User: What surface does this antibody Fv cover on its target, a DUF2789 domain-containing protein?

Target: MDTSKHTFSTLFQQLGLAADSDSIEDFIVRYSPLPSEVALQDAPFWSDSQAQFLEEGLEDDSDWAEIIDELDARMRH

Starting Fv: VH: QVQLVQSGAEVKKPGASVKVSCKGSGYNFAQAVIHWVRQAPGQRLEWIGEIFIKYLIAKYNQKFKGRVTLTVDISASTAYMELSSLRSEDTAVYYCARMVETRYYFSSIWGQGTLVTVSS VL: DVVMTQSPLSLPVTPGEPASISCRSSQSIRKSYSLRRLNWYLQKPGQSPQLLIYGASNRASGVPDRFSGSGSGTDFTLKISRVEAEDVGVYYCMQYTHYSFTFGQGTKVEIK

Computed backbone of the complex, before any changes:
Amino acid sequence: MDTSKHTFSTLFQQLGLAADSDSIEDFIVRYSPLPSEVALQDAPFWSDSQAQFLEEGLEDDSDWAEIIDELDARMRH
Amino acid sequence: QVQLVQSGAEVKKPGASVKVSCKGSGYNFAQAVIHWVRQAPGQRLEWIGEIFIKYLIAKYNQKFKGRVTLTVDISASTAYMELSSLRSEDTAVYYCARMVETRYYFSSIWGQGTLVTVSS
Amino acid sequence: DVVMTQSPLSLPVTPGEPASISCRSSQSIRKSYSLRRLNWYLQKPGQSPQLLIYGASNRASGVPDRFSGSGSGTDFTLKISRVEAEDVGVYYCMQYTHYSFTFGQGTKVEIK
Repeated sequence: MDTSKHTFSTLFQQLGLAADSDSIEDFIVRYSPLPSEVALQDAPFWSDSQAQFLEEGLEDDSDWAEIIDELDARMRH
Repeated sequence: QVQLVQSGAEVKKPGASVKVSCKGSGYNFAQAVIHWVRQAPGQRLEWIGEIFIKYLIAKYNQKFKGRVTLTVDISASTAYMELSSLRSEDTAVYYCARMVETRYYFSSIWGQGTLVTVSS
Repeated sequence: DVVMTQSPLSLPVTPGEPASISCRSSQSIRKSYSLRRLNWYLQKPGQSPQLLIYGASNRASGVPDRFSGSGSGTDFTLKISRVEAEDVGVYYCMQYTHYSFTFGQGTKVEIK
């Protein structure tokens, strides 16, 4: 891996969630699709600390922004 | 267009309960987030809570814990706020509001308000 | 809870003159993506609140360009460049970064 690029597995580990591929898929299926009126970090199924991590991770300088954007896109299908 | 229409004024005695309805039209109700806000006479607006209709998950202002319940009837496109153990200080106009937040945009549309008067 | 403090609480104005309303939060109001989670509402006499400004500085649909918002961190300002008679009412700032969501006390704008 070139540098500290993040994956869904590292993102879910950081969120304190089960991070194997089956668990990640189960999470995405369970809560998709996110309503168009709800931002990813504002969804009610996050804890406060999870929501804060996602909000901060979308800042311009964060190395998490790309993978969080990918999760957002994945959960809108 | 988007419209929220609330039920009529209520007069209640202390200790009773009230259930205010909020019927929506002009948007996809099942995907919406409905907020409840009240305003006592001469006082600031006060957030009561919100309900994420898709998930049927409500979030509440801790001030009201145990006394407020937010529910929906999706087939009737109607949200409800029930407040129990009423006190005189619960006299207020109660508003519902549809609030939309995306990555780049926020909007809100409010109901007309419902006056609830609590007096002995 | 985050306390929102508005100043002034009463603001008599002459039509055509500018007006400025301050809102200070007890905690920092952070961005969510590109939006600072601070809104301004106007409640005209006998009406429901209506959204004027979202994200601290963005005018809501249909809001005249004489209204502008600014600020970051804990200090926010709403400006009306030329007050018109229809601008009377009570102005509220609202934060929605932190649960529970909270409003300022309101600033009553009236024609003197």

Expert: It covers a proline-containing loop region around target Pro35 and Pro44, along with neighbouring helices rich in acidic residues. All structures and binding effects here are predictions, so experiments might show something different. Numbering runs sequentially along each chain rather than following an antibody scheme.

User: Compare each trial with the working design, the best so far. What does heavy-chain Phe52Met do?

Expert: Phe52, in CDR-H2, rests against target Val38 and Pro44. Methionine is predicted to weaken binding greatly. No reliable pose emerges, but a flexible chain may be a poor replacement for the flat ring.

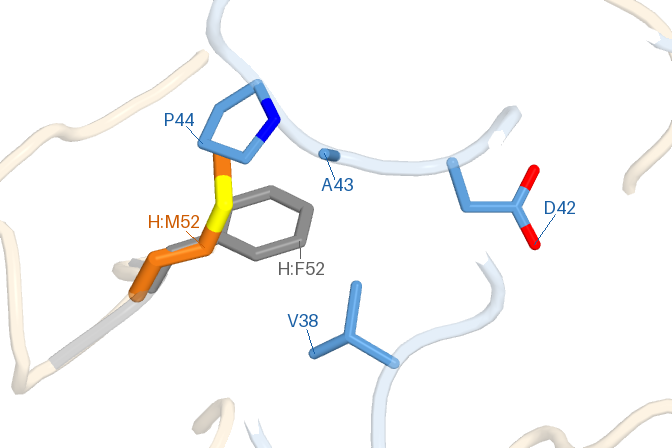
Heavy-chain Phe52Met is overlaid on the earlier pose, with the old side chain gray, the new one orange, and target Val38, Asp42, Ala43 and Pro44 blue. Dashes in these pictures mark polar contacts in a single prediction; some don't hold up in repeat predictions, and the text doesn't count them.

User: And heavy-chain Tyr55Leu, in the same loop?

Expert: Tyr55 hydrogen-bonds to the backbone of target Tyr31 and lies against target Tyr31, Pro35, Pro44 and Phe45. With leucine, predicted affinity is far lower. The binder's placement is uncertain, though leucine lacks both the broad ring and the hydrogen-bond donor, which probably matters.

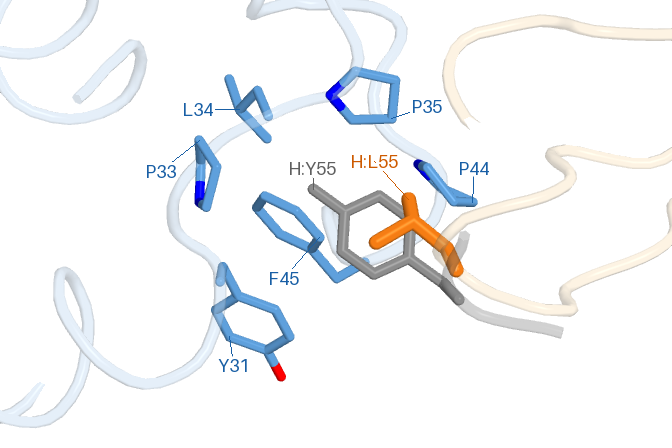
Heavy-chain Tyr55Leu is shown near target Tyr31, Pro35, Pro44 and Phe45.

User: What about heavy-chain Glu101Gln?

Expert: Glu101, in CDR-H3, forms backbone-to-backbone hydrogen bonds with target Glu37 and Ala39, while its negative charge sits near target Asp42. Glutamine is predicted to stabilize the complex greatly and enters the working design. It keeps the backbone bonds and adds a hydrogen bond to that aspartate, likely turning repulsion into attraction with little change in shape.

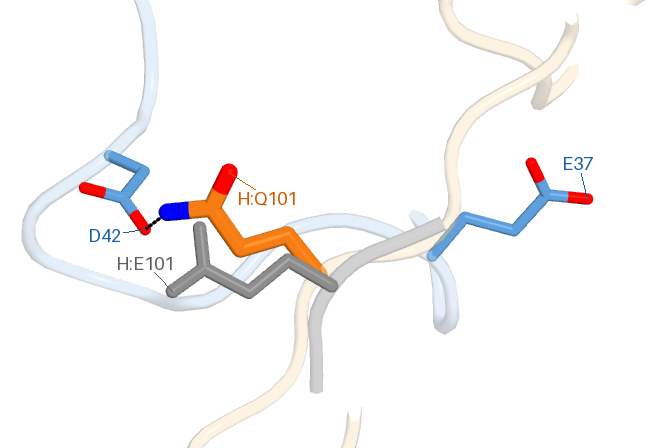
Heavy-chain Glu101Gln appears beside target Glu37 and Asp42.

User: How does heavy-chain Tyr55Trp fare?

Expert: This replaces the tyrosine that spans target Tyr31, Pro35, Pro44 and Phe45. The variant is a better predicted binder and is carried forward. Tryptophan preserves the bond to the target Tyr31 backbone and contacts target Leu34, Pro35, Val38, Ala43, Pro44 and Phe45. Its larger ring seems to cover this nonpolar patch more fully.

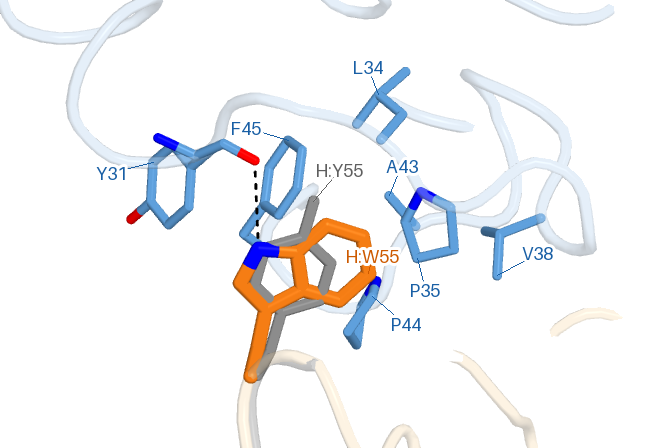
Heavy-chain Tyr55Trp is drawn among target Tyr31, Leu34, Pro35, Val38, Ala43, Pro44 and Phe45.

User: What happens with light-chain Lys31Asn?

Expert: Lys31, in CDR-L1, only grazes target Glu55. Predicted affinity is lower, so lysine stays. Asparagine makes no lasting contact, and removing a positive charge near an acidic surface may cost longer-range attraction.

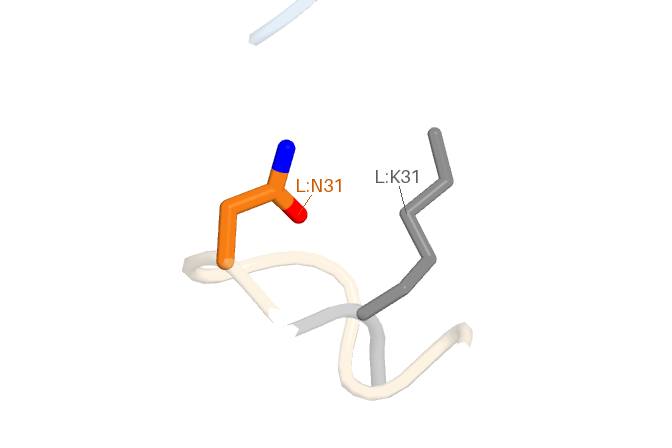
Light-chain Lys31Asn is shown with the old binder overlaid on the new pose and no target residue near enough to draw.

User: And heavy-chain Gln101Tyr?

Expert: Gln101 bonds to target Asp42 and the backbone of target Glu37 and Ala39. Tyrosine is predicted to destabilize the complex severely. It leans against the aspartate but loses those hydrogen bonds, suggesting that the ring is too bulky to let the backbones pair.

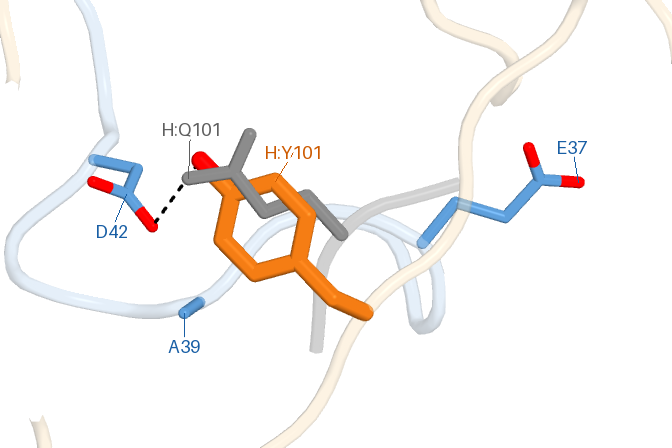
Heavy-chain Gln101Tyr appears with target Glu37, Ala39 and Asp42.

User: What does light-chain His98Arg do?

Expert: His98, in CDR-L3, has no consistent target contact. Predicted affinity is essentially unchanged, and histidine stays. Arginine hydrogen-bonds to the backbone of target Gln41, Ala43 and Trp46 and touches target Trp46 and Ala51. The cost of immobilizing a long, charged side chain and stripping away its water may offset these gains.

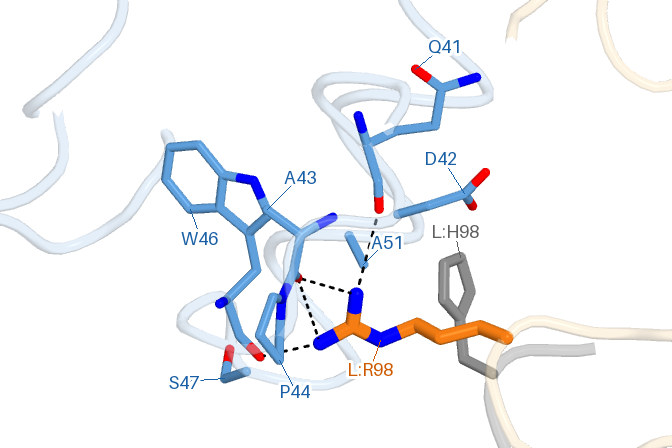
Light-chain His98Arg is shown near target Gln41, Ala43, Trp46 and Ala51.

User: How about heavy-chain Trp55Pro?

Expert: Trp55 covers the nonpolar patch and bonds to the target Tyr31 backbone. Proline makes a far poorer predicted binder, with no dependable pose. It removes the aromatic surface and the donor, and might also distort CDR-H2.

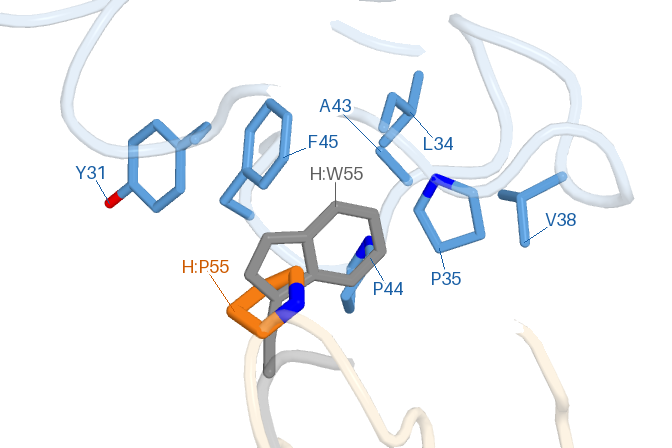
Heavy-chain Trp55Pro is drawn with target Tyr31, Pro35, Pro44 and Phe45.

User: And heavy-chain Val33Leu?

Expert: Val33, in CDR-H1, brushes target Glu37 and Val38. The substitution is predicted to weaken binding. Although longer, leucine holds no steady contact, so valine's compact, branched shape may fit better.

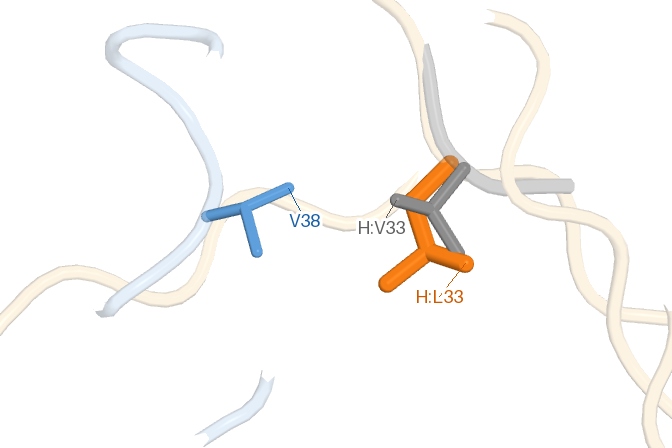
Heavy-chain Val33Leu appears with target Val38.

User: What comes of heavy-chain Lys54Tyr?

Expert: Lys54, in CDR-H2, lies along target Pro33 and Pro35. Predicted affinity is much lower with tyrosine. Yet it still touches target Pro35 and hydrogen-bonds to the target Pro33 backbone, while light-chain Arg30 gains a salt bridge to target Glu56. These contacts do not explain the drop, though the lost positive charge might.

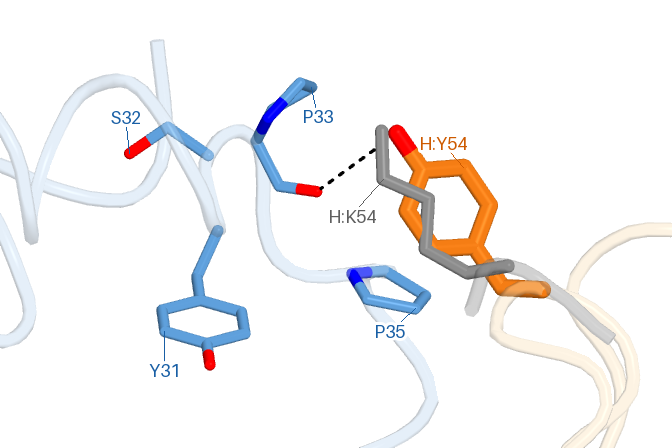
Heavy-chain Lys54Tyr is shown beside target Tyr31, Ser32, Pro33 and Pro35.

User: What about heavy-chain Phe52Ala?

Expert: This removes the ring resting on target Val38 and Pro44. The result is a poorer predicted binder. Alanine reaches only the proline; heavy-chain Ile57 gains contact with target Phe45, and heavy-chain Trp55 loses target Ala43. Both substitutions here suggest that the ring matters, though the contacts leave methionine's larger penalty unexplained.

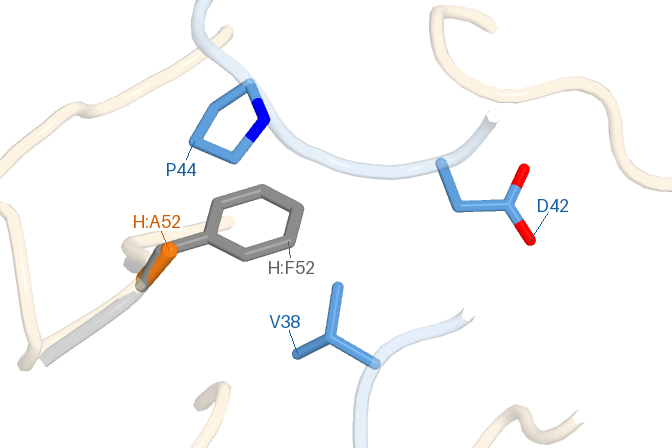
Heavy-chain Phe52Ala is drawn near target Val38, Asp42 and Pro44.

User: And heavy-chain Lys54His?

Expert: The lysine alongside target Pro33 and Pro35 is replaced again. Histidine is predicted to weaken binding sharply. Like tyrosine, it bonds to the target Pro33 backbone and touches target Pro35. Since histidine is mostly neutral, both results suggest that lysine's charge or flexibility outweighs that bond.

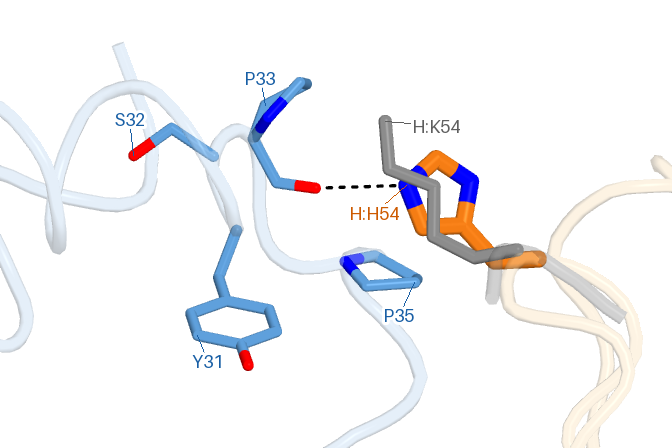
Heavy-chain Lys54His appears beside target Tyr31, Ser32, Pro33 and Pro35.

User: How does heavy-chain Trp55Lys fare?

Expert: Trp55 bonds to target Tyr31 and fills the patch around target Pro35 and Pro44. Lysine is predicted to destabilize the complex greatly. The binder shifts, and the lysine meets target Arg76 instead. Heavy-chain Val33 and Phe52 take over contact with target Pro35 from heavy-chain Lys54, while heavy-chain Ile57 loses target Pro44 and heavy-chain Gln101 loses its bond to target Asp42. An aromatic ring here appears to anchor the pose.

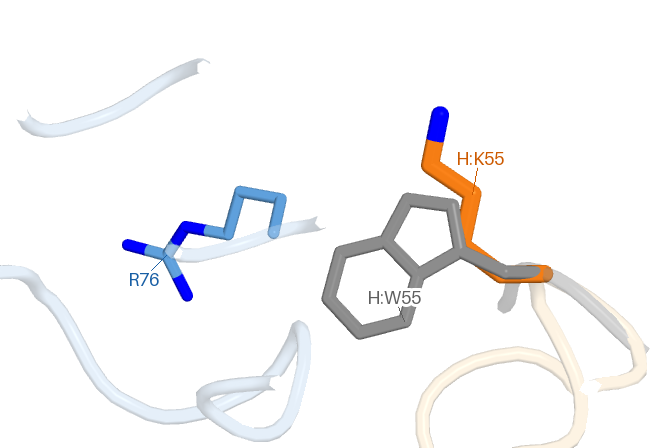
Heavy-chain Trp55Lys is shown with target Arg76, the old binder overlaid on the new pose.

User: What does light-chain Tyr99Ser do?

Expert: Tyr99, in CDR-L3, has no persistent partner on the target. Predicted affinity is higher with serine, which joins the working design. Both it and light-chain His98 now hydrogen-bond to target Asp48, and light-chain Arg37 settles against target Glu55. The smaller side chain may let the loop approach more closely.

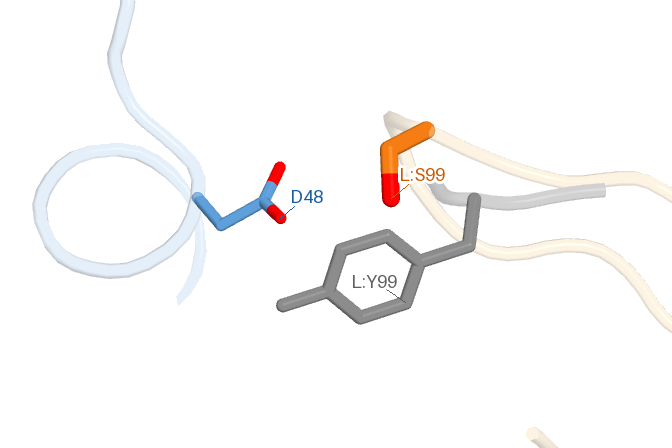
Light-chain Tyr99Ser is drawn with target Asp48.

User: And heavy-chain Val33Asn?

Expert: Val33 lightly touches target Glu37 and Val38. Asparagine gives a poorer predicted binder and skims only the latter. Heavy-chain Thr102 gains contact with target Glu37, but light-chain Arg30 loses a salt bridge to target Glu59. As with leucine, losing valine's shape may subtly change how the loops sit.

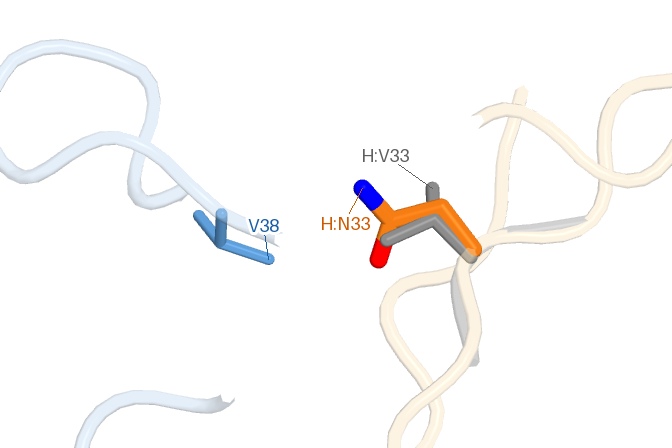
Heavy-chain Val33Asn appears near target Val38.

User: Which design is best overall?

Expert: The one carrying heavy-chain Tyr55Trp and Glu101Gln with light-chain Tyr99Ser. Its predicted affinity is far higher than the starting design's, and its interface is modelled with confidence.

Final Fv: VH: QVQLVQSGAEVKKPGASVKVSCKGSGYNFAQAVIHWVRQAPGQRLEWIGEIFIKWLIAKYNQKFKGRVTLTVDISASTAYMELSSLRSEDTAVYYCARMVQTRYYFSSIWGQGTLVTVSS VL: DVVMTQSPLSLPVTPGEPASISCRSSQSIRKSYSLRRLNWYLQKPGQSPQLLIYGASNRASGVPDRFSGSGSGTDFTLKISRVEAEDVGVYYCMQYTHSSFTFGQGTKVEIK

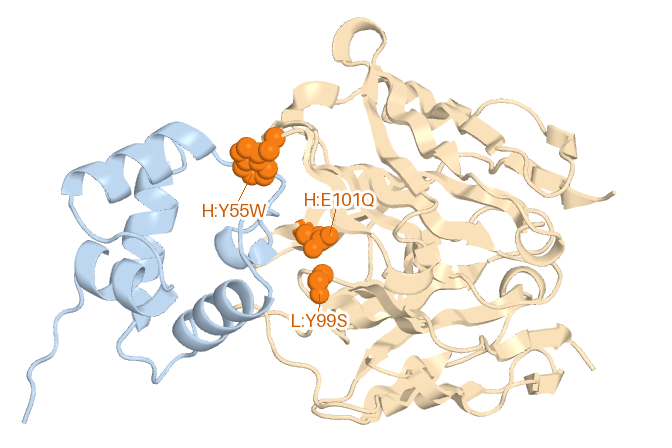
The whole complex shows the target in pale blue, the binder in pale orange, and side chains that differ from the start as orange spheres.

User: What does this target want from a binder?

Expert: On the nonpolar patch, the predictions favor heavy-chain aromatics: Phe52 and a large, hydrogen-bonding ring at 55, preferably tryptophan. Heavy-chain Lys54 and Val33 outperform the replacements tried.

Against the acidic surface, they favor neutral, polar heavy-chain Gln101, whose backbone pairing persists in the final model although its bond to target Asp42 does not, and small light-chain Ser99 beside target Asp48. Heavy-chain Arg98 and Arg103 and light-chain Arg30 and Arg37 supply salt bridges, though no trial tests them.

The predictions disfavor losing either aromatic ring, placing negative charge or a bulky ring at heavy-chain 101, and giving up heavy-chain Lys54 or light-chain Lys31. Extra hydrogen bonds alone do not ensure higher predicted affinity.